# Fitting a minibinder to a nuclear transport factor 2 family protein

The target is a nuclear transport factor 2 family protein from Bacteroidota, possibly a single domain of it. The site spans strands, loops and a short helical stretch, mixing aromatic, aliphatic and charged side chains.

Target sequence: MKHHSLKPVYLLLIFFASFTVSAQHTDSVTVRKSVDNFVQAFNALSWEPFRNSFTHDATIFFPDWEHASRRTGINEIENTWLQLFPEFKDKANTLKLNIDPKDILIQVFGNSAIVTFHLGNGEKYIARRTLIMVNENNTWKIAHLHASYVMKEE

Starting binder, 63 residues: MKEEEIREYFKKVKEKNGILESTAKIMLEVALKLPEDASKEAVKDVADEYLMMVGLPEPDLDD

This is the structural model for those sequences.
Amino acid sequence: MKHHSLKPVYLLLIFFASFTVSAQHTDSVTVRKSVDNFVQAFNALSWEPFRNSFTHDATIFFPDWEHASRRTGINEIENTWLQLFPEFKDKANTLKLNIDPKDILIQVFGNSAIVTFHLGNGEKYIARRTLIMVNENNTWKIAHLHASYVMKEE
Amino acid sequence: MKEEEIREYFKKVKEKNGILESTAKIMLEVALKLPEDASKEAVKDVADEYLMMVGLPEPDLDD
Repeated sequence: MKHHSLKPVYLLLIFFASFTVSAQHTDSVTVRKSVDNFVQAFNALSWEPFRNSFTHDATIFFPDWEHASRRTGINEIENTWLQLFPEFKDKANTLKLNIDPKDILIQVFGNSAIVTFHLGNGEKYIARRTLIMVNENNTWKIAHLHASYVMKEE
Repeated sequence: MKEEEIREYFKKVKEKNGILESTAKIMLEVALKLPEDASKEAVKDVADEYLMMVGLPEPDLDD
């Protein structure tokens, strides 16, 4: 039976715990800024910063029946977003969205992160979002988005 | 609800909540496919479901 010896690793982590905590905190802050920029771009219906939030090979599960199949790659994702929100391309549009993520949690795993939050008012439903973020050249981008909702009561 | 009542309802909901024209059109199209004897609550449920899917906060669906 092989036992993974953690003693040398733990001793190293103890001696450099302040560095790892600081690095993890910094990554969480930069991931949060990327999420905020994505939401801001969506709310402003600003296409270029919105589309640039995704990795080239990103995947999405959209929450609606008509787009229930997994969208794969930036071209399919962009086509679906523009079908749902053609105002991204409408220069005459003056309205903005007011999507307001609640209960944001960020979990960093090296060059990846899981971001979860809720949308909606909570009276009849809670919309849930999961983002898998990856760090590409010091920029956190969305590699996967899962959107769902749960009805709270009848 | 009669078709005219549904159109007026969504006009009010759109104005009250600042809903995108494309969103309001989709909700209206879905609601107009309901049976003619559909309740006001059924029409409101169409608005709720679509807005829930996109994750917009706290719309005022009362007319």

Every structure and binding effect described here is computed rather than measured. Each trial alters the working design, meaning the best binder so far.

## Helix 3 and the loop beyond it

Problem 1. Can I order M52A without worrying about losing binding?

Solution. Yes, binding is predicted to improve, and the swap is kept. The starting binder has no reliable pose, whereas A52, in helix 3, rests against target Y125 and Y149. A methyl group probably fits beside these rings where methionine cannot.

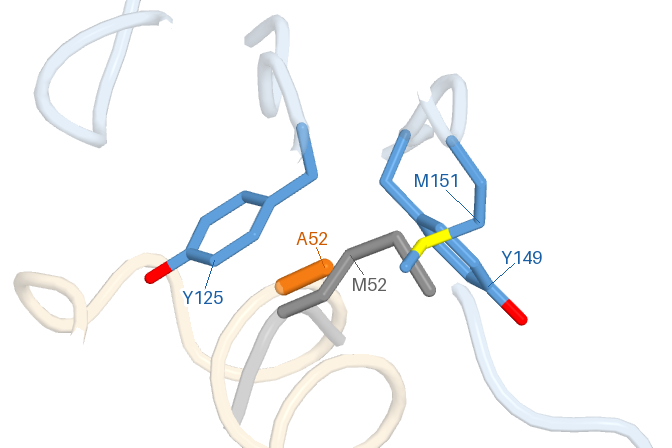
M52A, with the old side chain gray, the new one orange, and target Y125, Y149 and M151 blue. In every panel, a dashed line is a polar contact in that particular model; the description keeps to bonds found in a majority of the models.

Problem 2. Is the A52L version a better binder than the working design?

Solution. No, it is predicted to be far poorer. Alanine's fit against the target tyrosines gives way to an uncertain pose, again suggesting limited room.

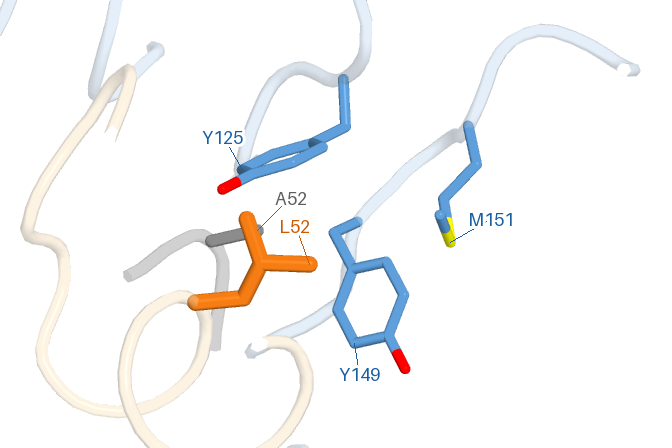
A52L beside target Y125, Y149 and M151.

Problem 3. Does the G55Y variant hold the target more tightly?

Solution. Seemingly not; its modelled grip loosens sharply. Binder loop residue G55 only grazes target I99, L119, G120, A127 and R129, and the variant cannot be placed reliably. The loop may need glycine's smallness or backbone freedom.

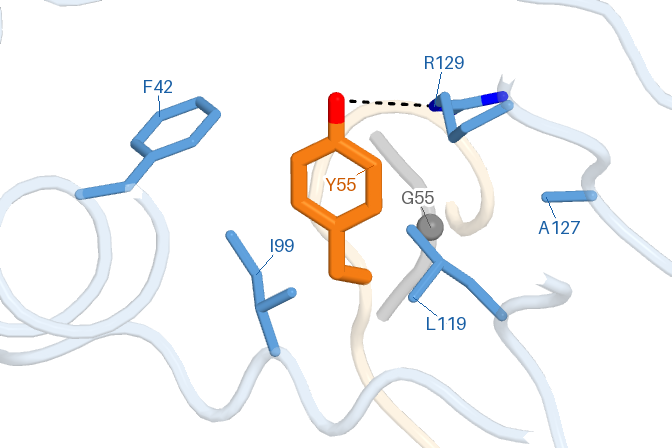
G55Y with target I99, L119, A127 and R129.

Problem 4. Can I order V54D without sacrificing binding?

Solution. No, predicted binding drops steeply. Binder V54 lies against target F85, and its backbone hydrogen-bonds to target R129. Aspartate leaves no convincing pose, plausibly because burying a charge beside phenylalanine is costly.

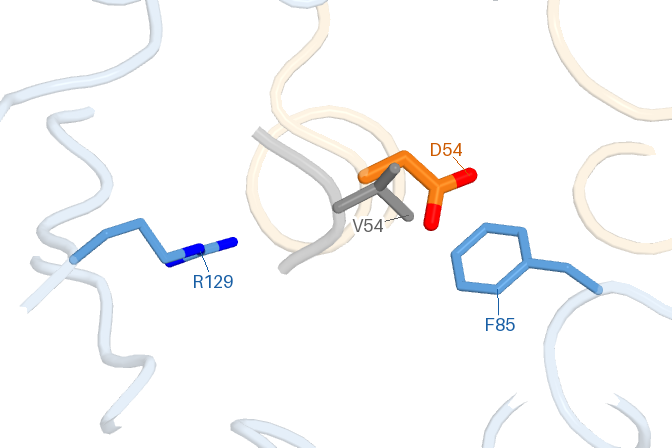
V54D laid onto the earlier pose, with target F85 and R129.

Problem 5. Does D48E make a better binder?

Solution. Yes, a far better one by prediction, and it joins the working design. Both acids form a salt bridge with target K124, but glutamate also packs against it. Its extra reach may let the binder settle: A52, M53 and L56 gain packing with target M151, P63 and I99, respectively, although binder E58 loses a hydrogen bond to the target's Y125 backbone.

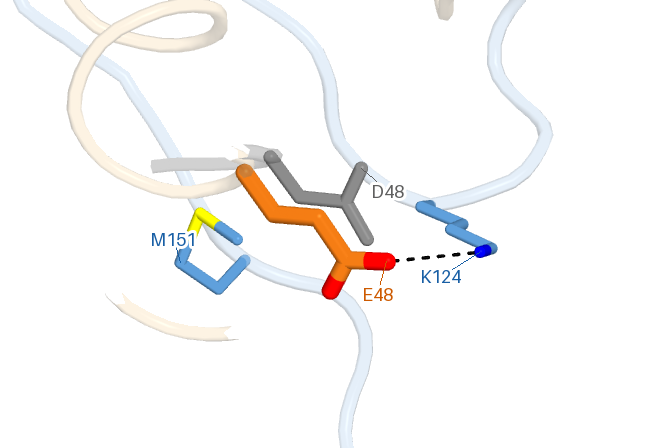
D48E near target K124 and M151.

Problem 6. Does E49L tighten the binder's hold?

Solution. Seemingly not; the computed hold is much weaker, with no dependable pose. Binder E49 packs against target Y149 and M151 and hydrogen-bonds to Y149. Leucine cannot supply that bond, which may explain the loss.

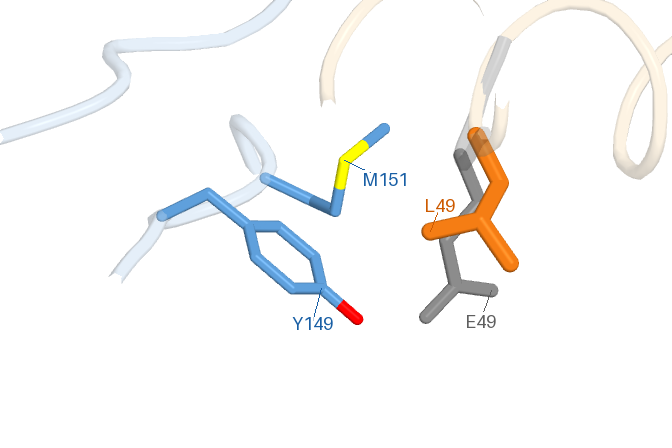
E49L superimposed on the earlier pose, with target Y149 and M151.

Problem 7. Can I order E58D and expect to keep binding?

Solution. No, binding is expected to fall sharply. Binder loop residue E58 hydrogen-bonds to the target's K124 backbone and leans on K124 and Y125. Aspartate, apparently too short, merely brushes these residues and target N121.

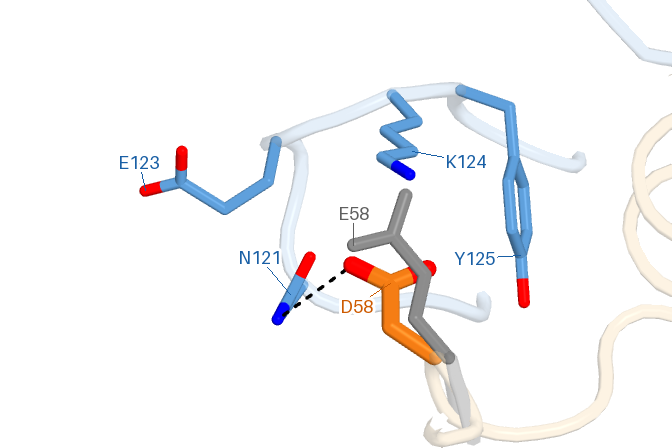
E58D with target N121, E123, K124 and Y125.

Problem 8. Is E48I/A52K a better binder than the working design?

Solution. No, it is predicted to be much poorer, and its placement is uncertain. Isoleucine cannot form the salt bridge to target K124, while lysine brings bulk and charge to alanine's place against target Y125, Y149 and M151. Either swap could be responsible.

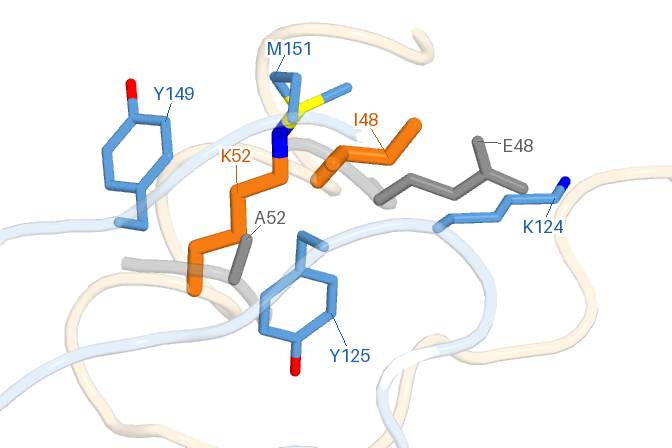
E48I/A52K with target K124, Y125, Y149 and M151.

Problem 9. Does the A52W variant grip more tightly?

Solution. Seemingly not; its predicted grip loosens greatly. No trustworthy pose replaces alanine's packing against the target tyrosines and M151. Like methionine and leucine, tryptophan is probably too large.

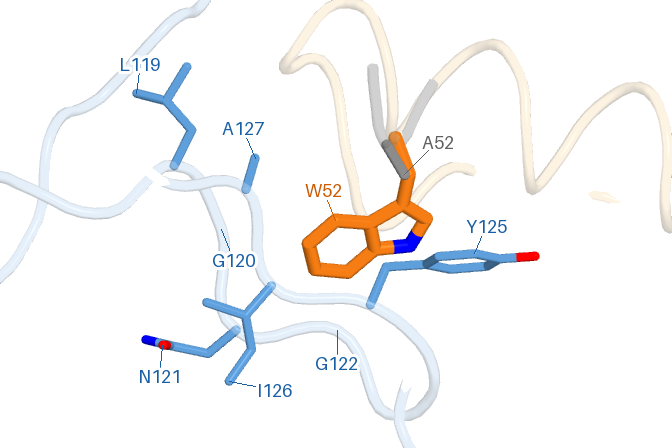
A52W with target L119, N121, Y125 and A127.

Problem 10. Can I order E48Q without losing binding?

Solution. No, predicted binding drops. Glutamine packs against target K124 and M151, and binder E58 gains a hydrogen bond to target N121, but the salt bridge disappears. Charge seems to matter here alongside length.

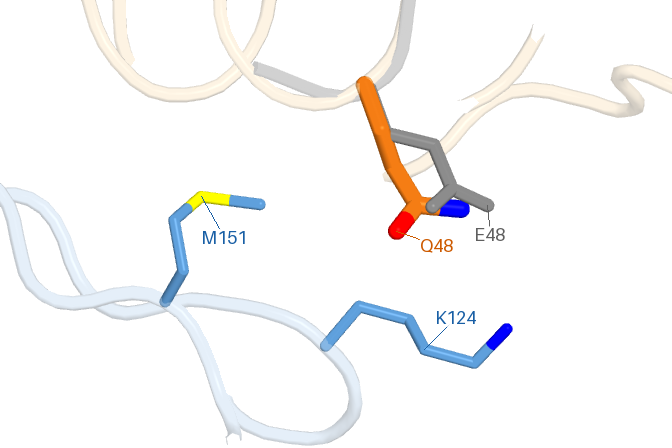
E48Q beside target K124 and M151.

Problem 11. Is the E49Y/E58N version the better binder?

Solution. No, it is computed to be far poorer. Binder Y49 lies against target Y125 and Y149 without glutamate's hydrogen bond, and N58 only skims target N121. The salt bridge to target K124 passes from binder E48 to D45, with E48 now bonding to that lysine's backbone, while A52 loses target Y149 and M151. Both swaps remove hydrogen bonds, so neither can be singled out.

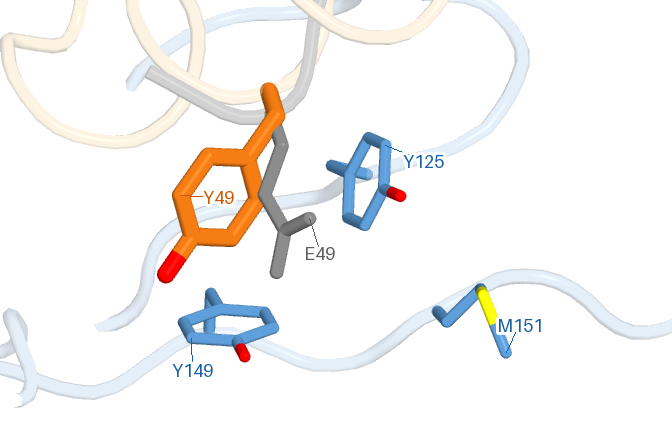
E49Y with target Y125, Y149 and M151.

## Helix 2 and the loops

Problem 12. Does V30L/E58R hold the target more tightly?

Solution. Seemingly yes; predicted binding improves, and both swaps are kept. In helix 2, V30 has no steady contact, whereas L30 reaches target W65. Binder R58 leaves target K124 and Y125 to rest on G122, its backbone hydrogen-bonding to target N121.

Meanwhile, binder D45 takes over the salt bridge to target K124 and hydrogen-bonds to target Y125, E48 shifts onto that tyrosine, and A52 loses target Y149. The added nonpolar packing and the rearranged loop may both help, but their effects are not separated.

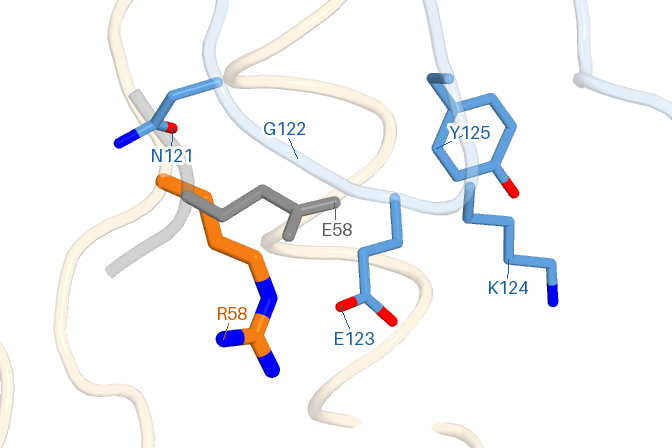
E58R alongside target N121 through Y125.

Problem 13. Can I order E21L without risking binding?

Solution. No, binding is expected to drop. Either residue at this helix 2 position hydrogen-bonds through its backbone to target E87, so the contacts do not explain the decline.

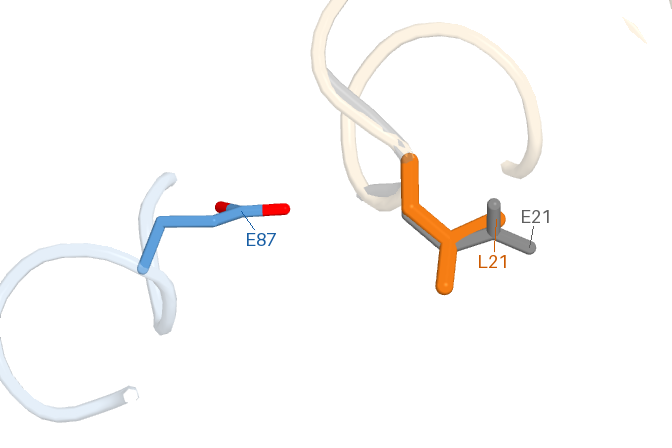
E21L beside target E87.

Problem 14. Does R58H make a better binder than the working design?

Solution. No, the prediction is a poorer one. Histidine retains the backbone bond to target N121 and the contact with G122, even adding packing against N121. These contacts leave the loss unexplained.

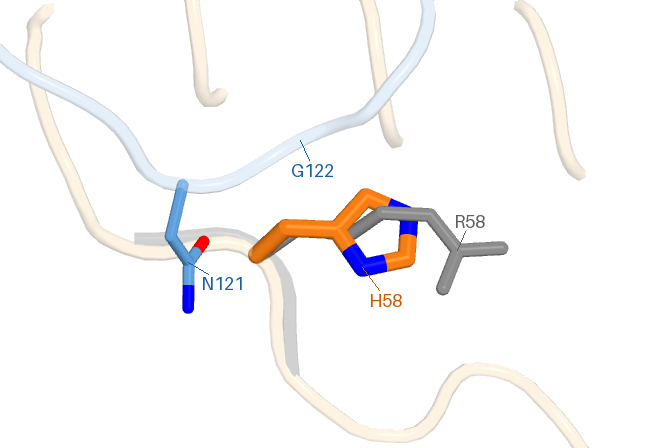
R58H with target N121 and G122.

Problem 15. Does G18N strengthen the grip?

Solution. Seemingly not; the modelled grip loosens. Binder G18 just brushes target L95, while asparagine packs against it. The loop may prefer a backbone shape that glycine adopts more easily.

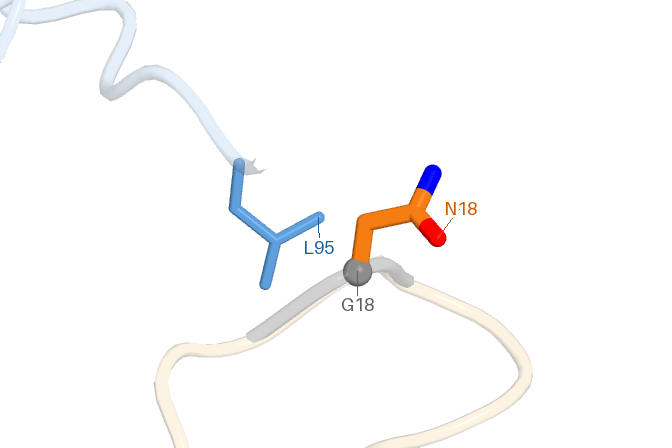
G18N near target L95.

## Across helices 2 and 3

Problem 16. Can I order M53K without giving up binding?

Solution. No, computed binding falls. Lysine preserves methionine's packing against target P63, D64 and Y149 and its backbone bond to R129, but loses target W65. An uncharged side chain probably suits this largely nonpolar patch better.

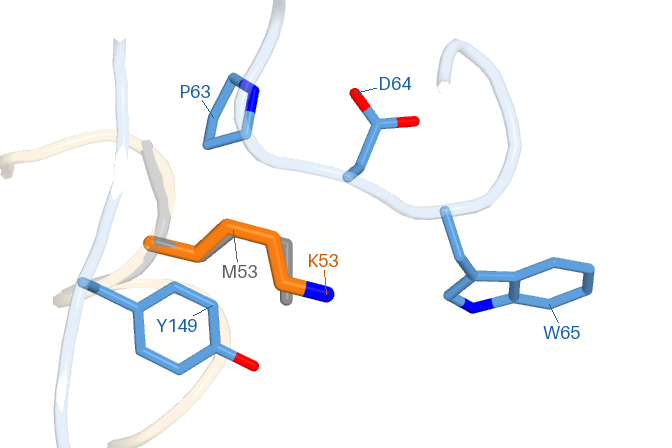
M53K with target P63, D64, W65 and Y149.

Problem 17. Is S22N/E49K a better binder than the working design?

Solution. No, it is predicted to be poorer. Binder N22 keeps most of serine's contacts but trades the side-chain hydrogen bond to target E87 for one to the target's Q83 backbone. Binder K49 still lies against target Y125 and Y149, yet loses the Y149 hydrogen bond and the W65 contact. Binder R58 also loses its bond to target N121. Either swap may contribute.

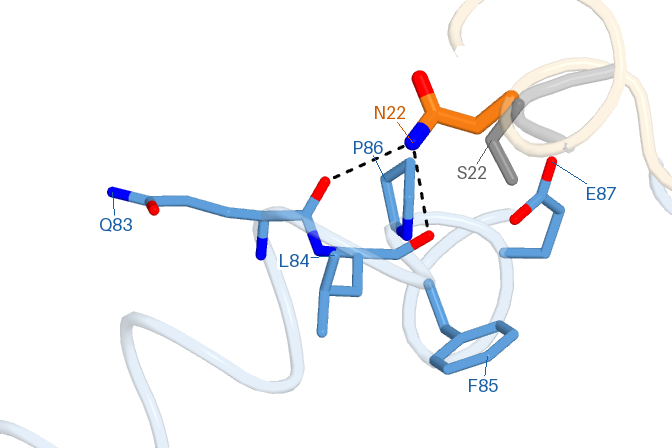
S22N alongside target Q83 through E87.

## What the target wants

The best design carries V30L/D48E/M52A/E58R and is predicted to bind far better than the start, with a confidently modelled interface.

Final binder: MKEEEIREYFKKVKEKNGILESTAKIMLELALKLPEDASKEAVKDVAEEYLAMVGLPRPDLDD

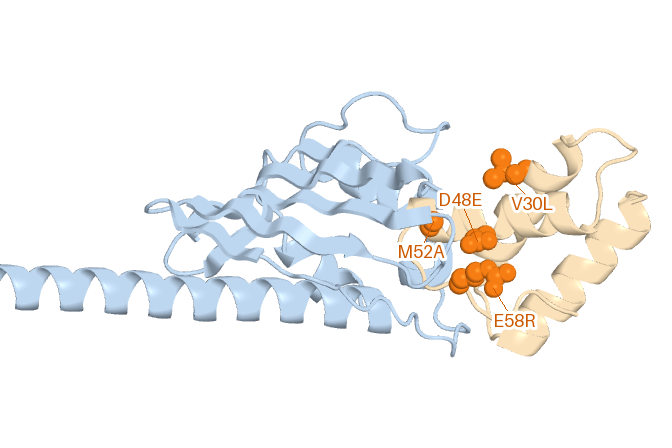
The final complex, with the target pale blue, the binder pale orange, and side chains differing from the start as orange spheres.

The predictions favor a helix 3 that sits close against the target's aromatic residues: small alanine at 52 against target Y125, glutamate at 49 hydrogen-bonding to target Y149, and nonpolar methionine at 53 reaching target W65. They also favor an acid near target K124. Glutamate is the best residue tried at binder position 48, although D45 ultimately supplies the salt bridge.

Around this core, binder L20 nestles among target L45, F85, L95 and L97, S22 hydrogen-bonds to target L84 and E87, and L56 and P57 cover target L97 through I99. Leucine at 30 and arginine at 58 are favored as a pair, and glutamate is preferred to leucine at 21.

The predictions discourage bulk at binder position 52, replacing the glycines at 18 and 55, adding charge at 53 or 54, shortening the side chain at 58, and giving up the hydrogen bond at 49.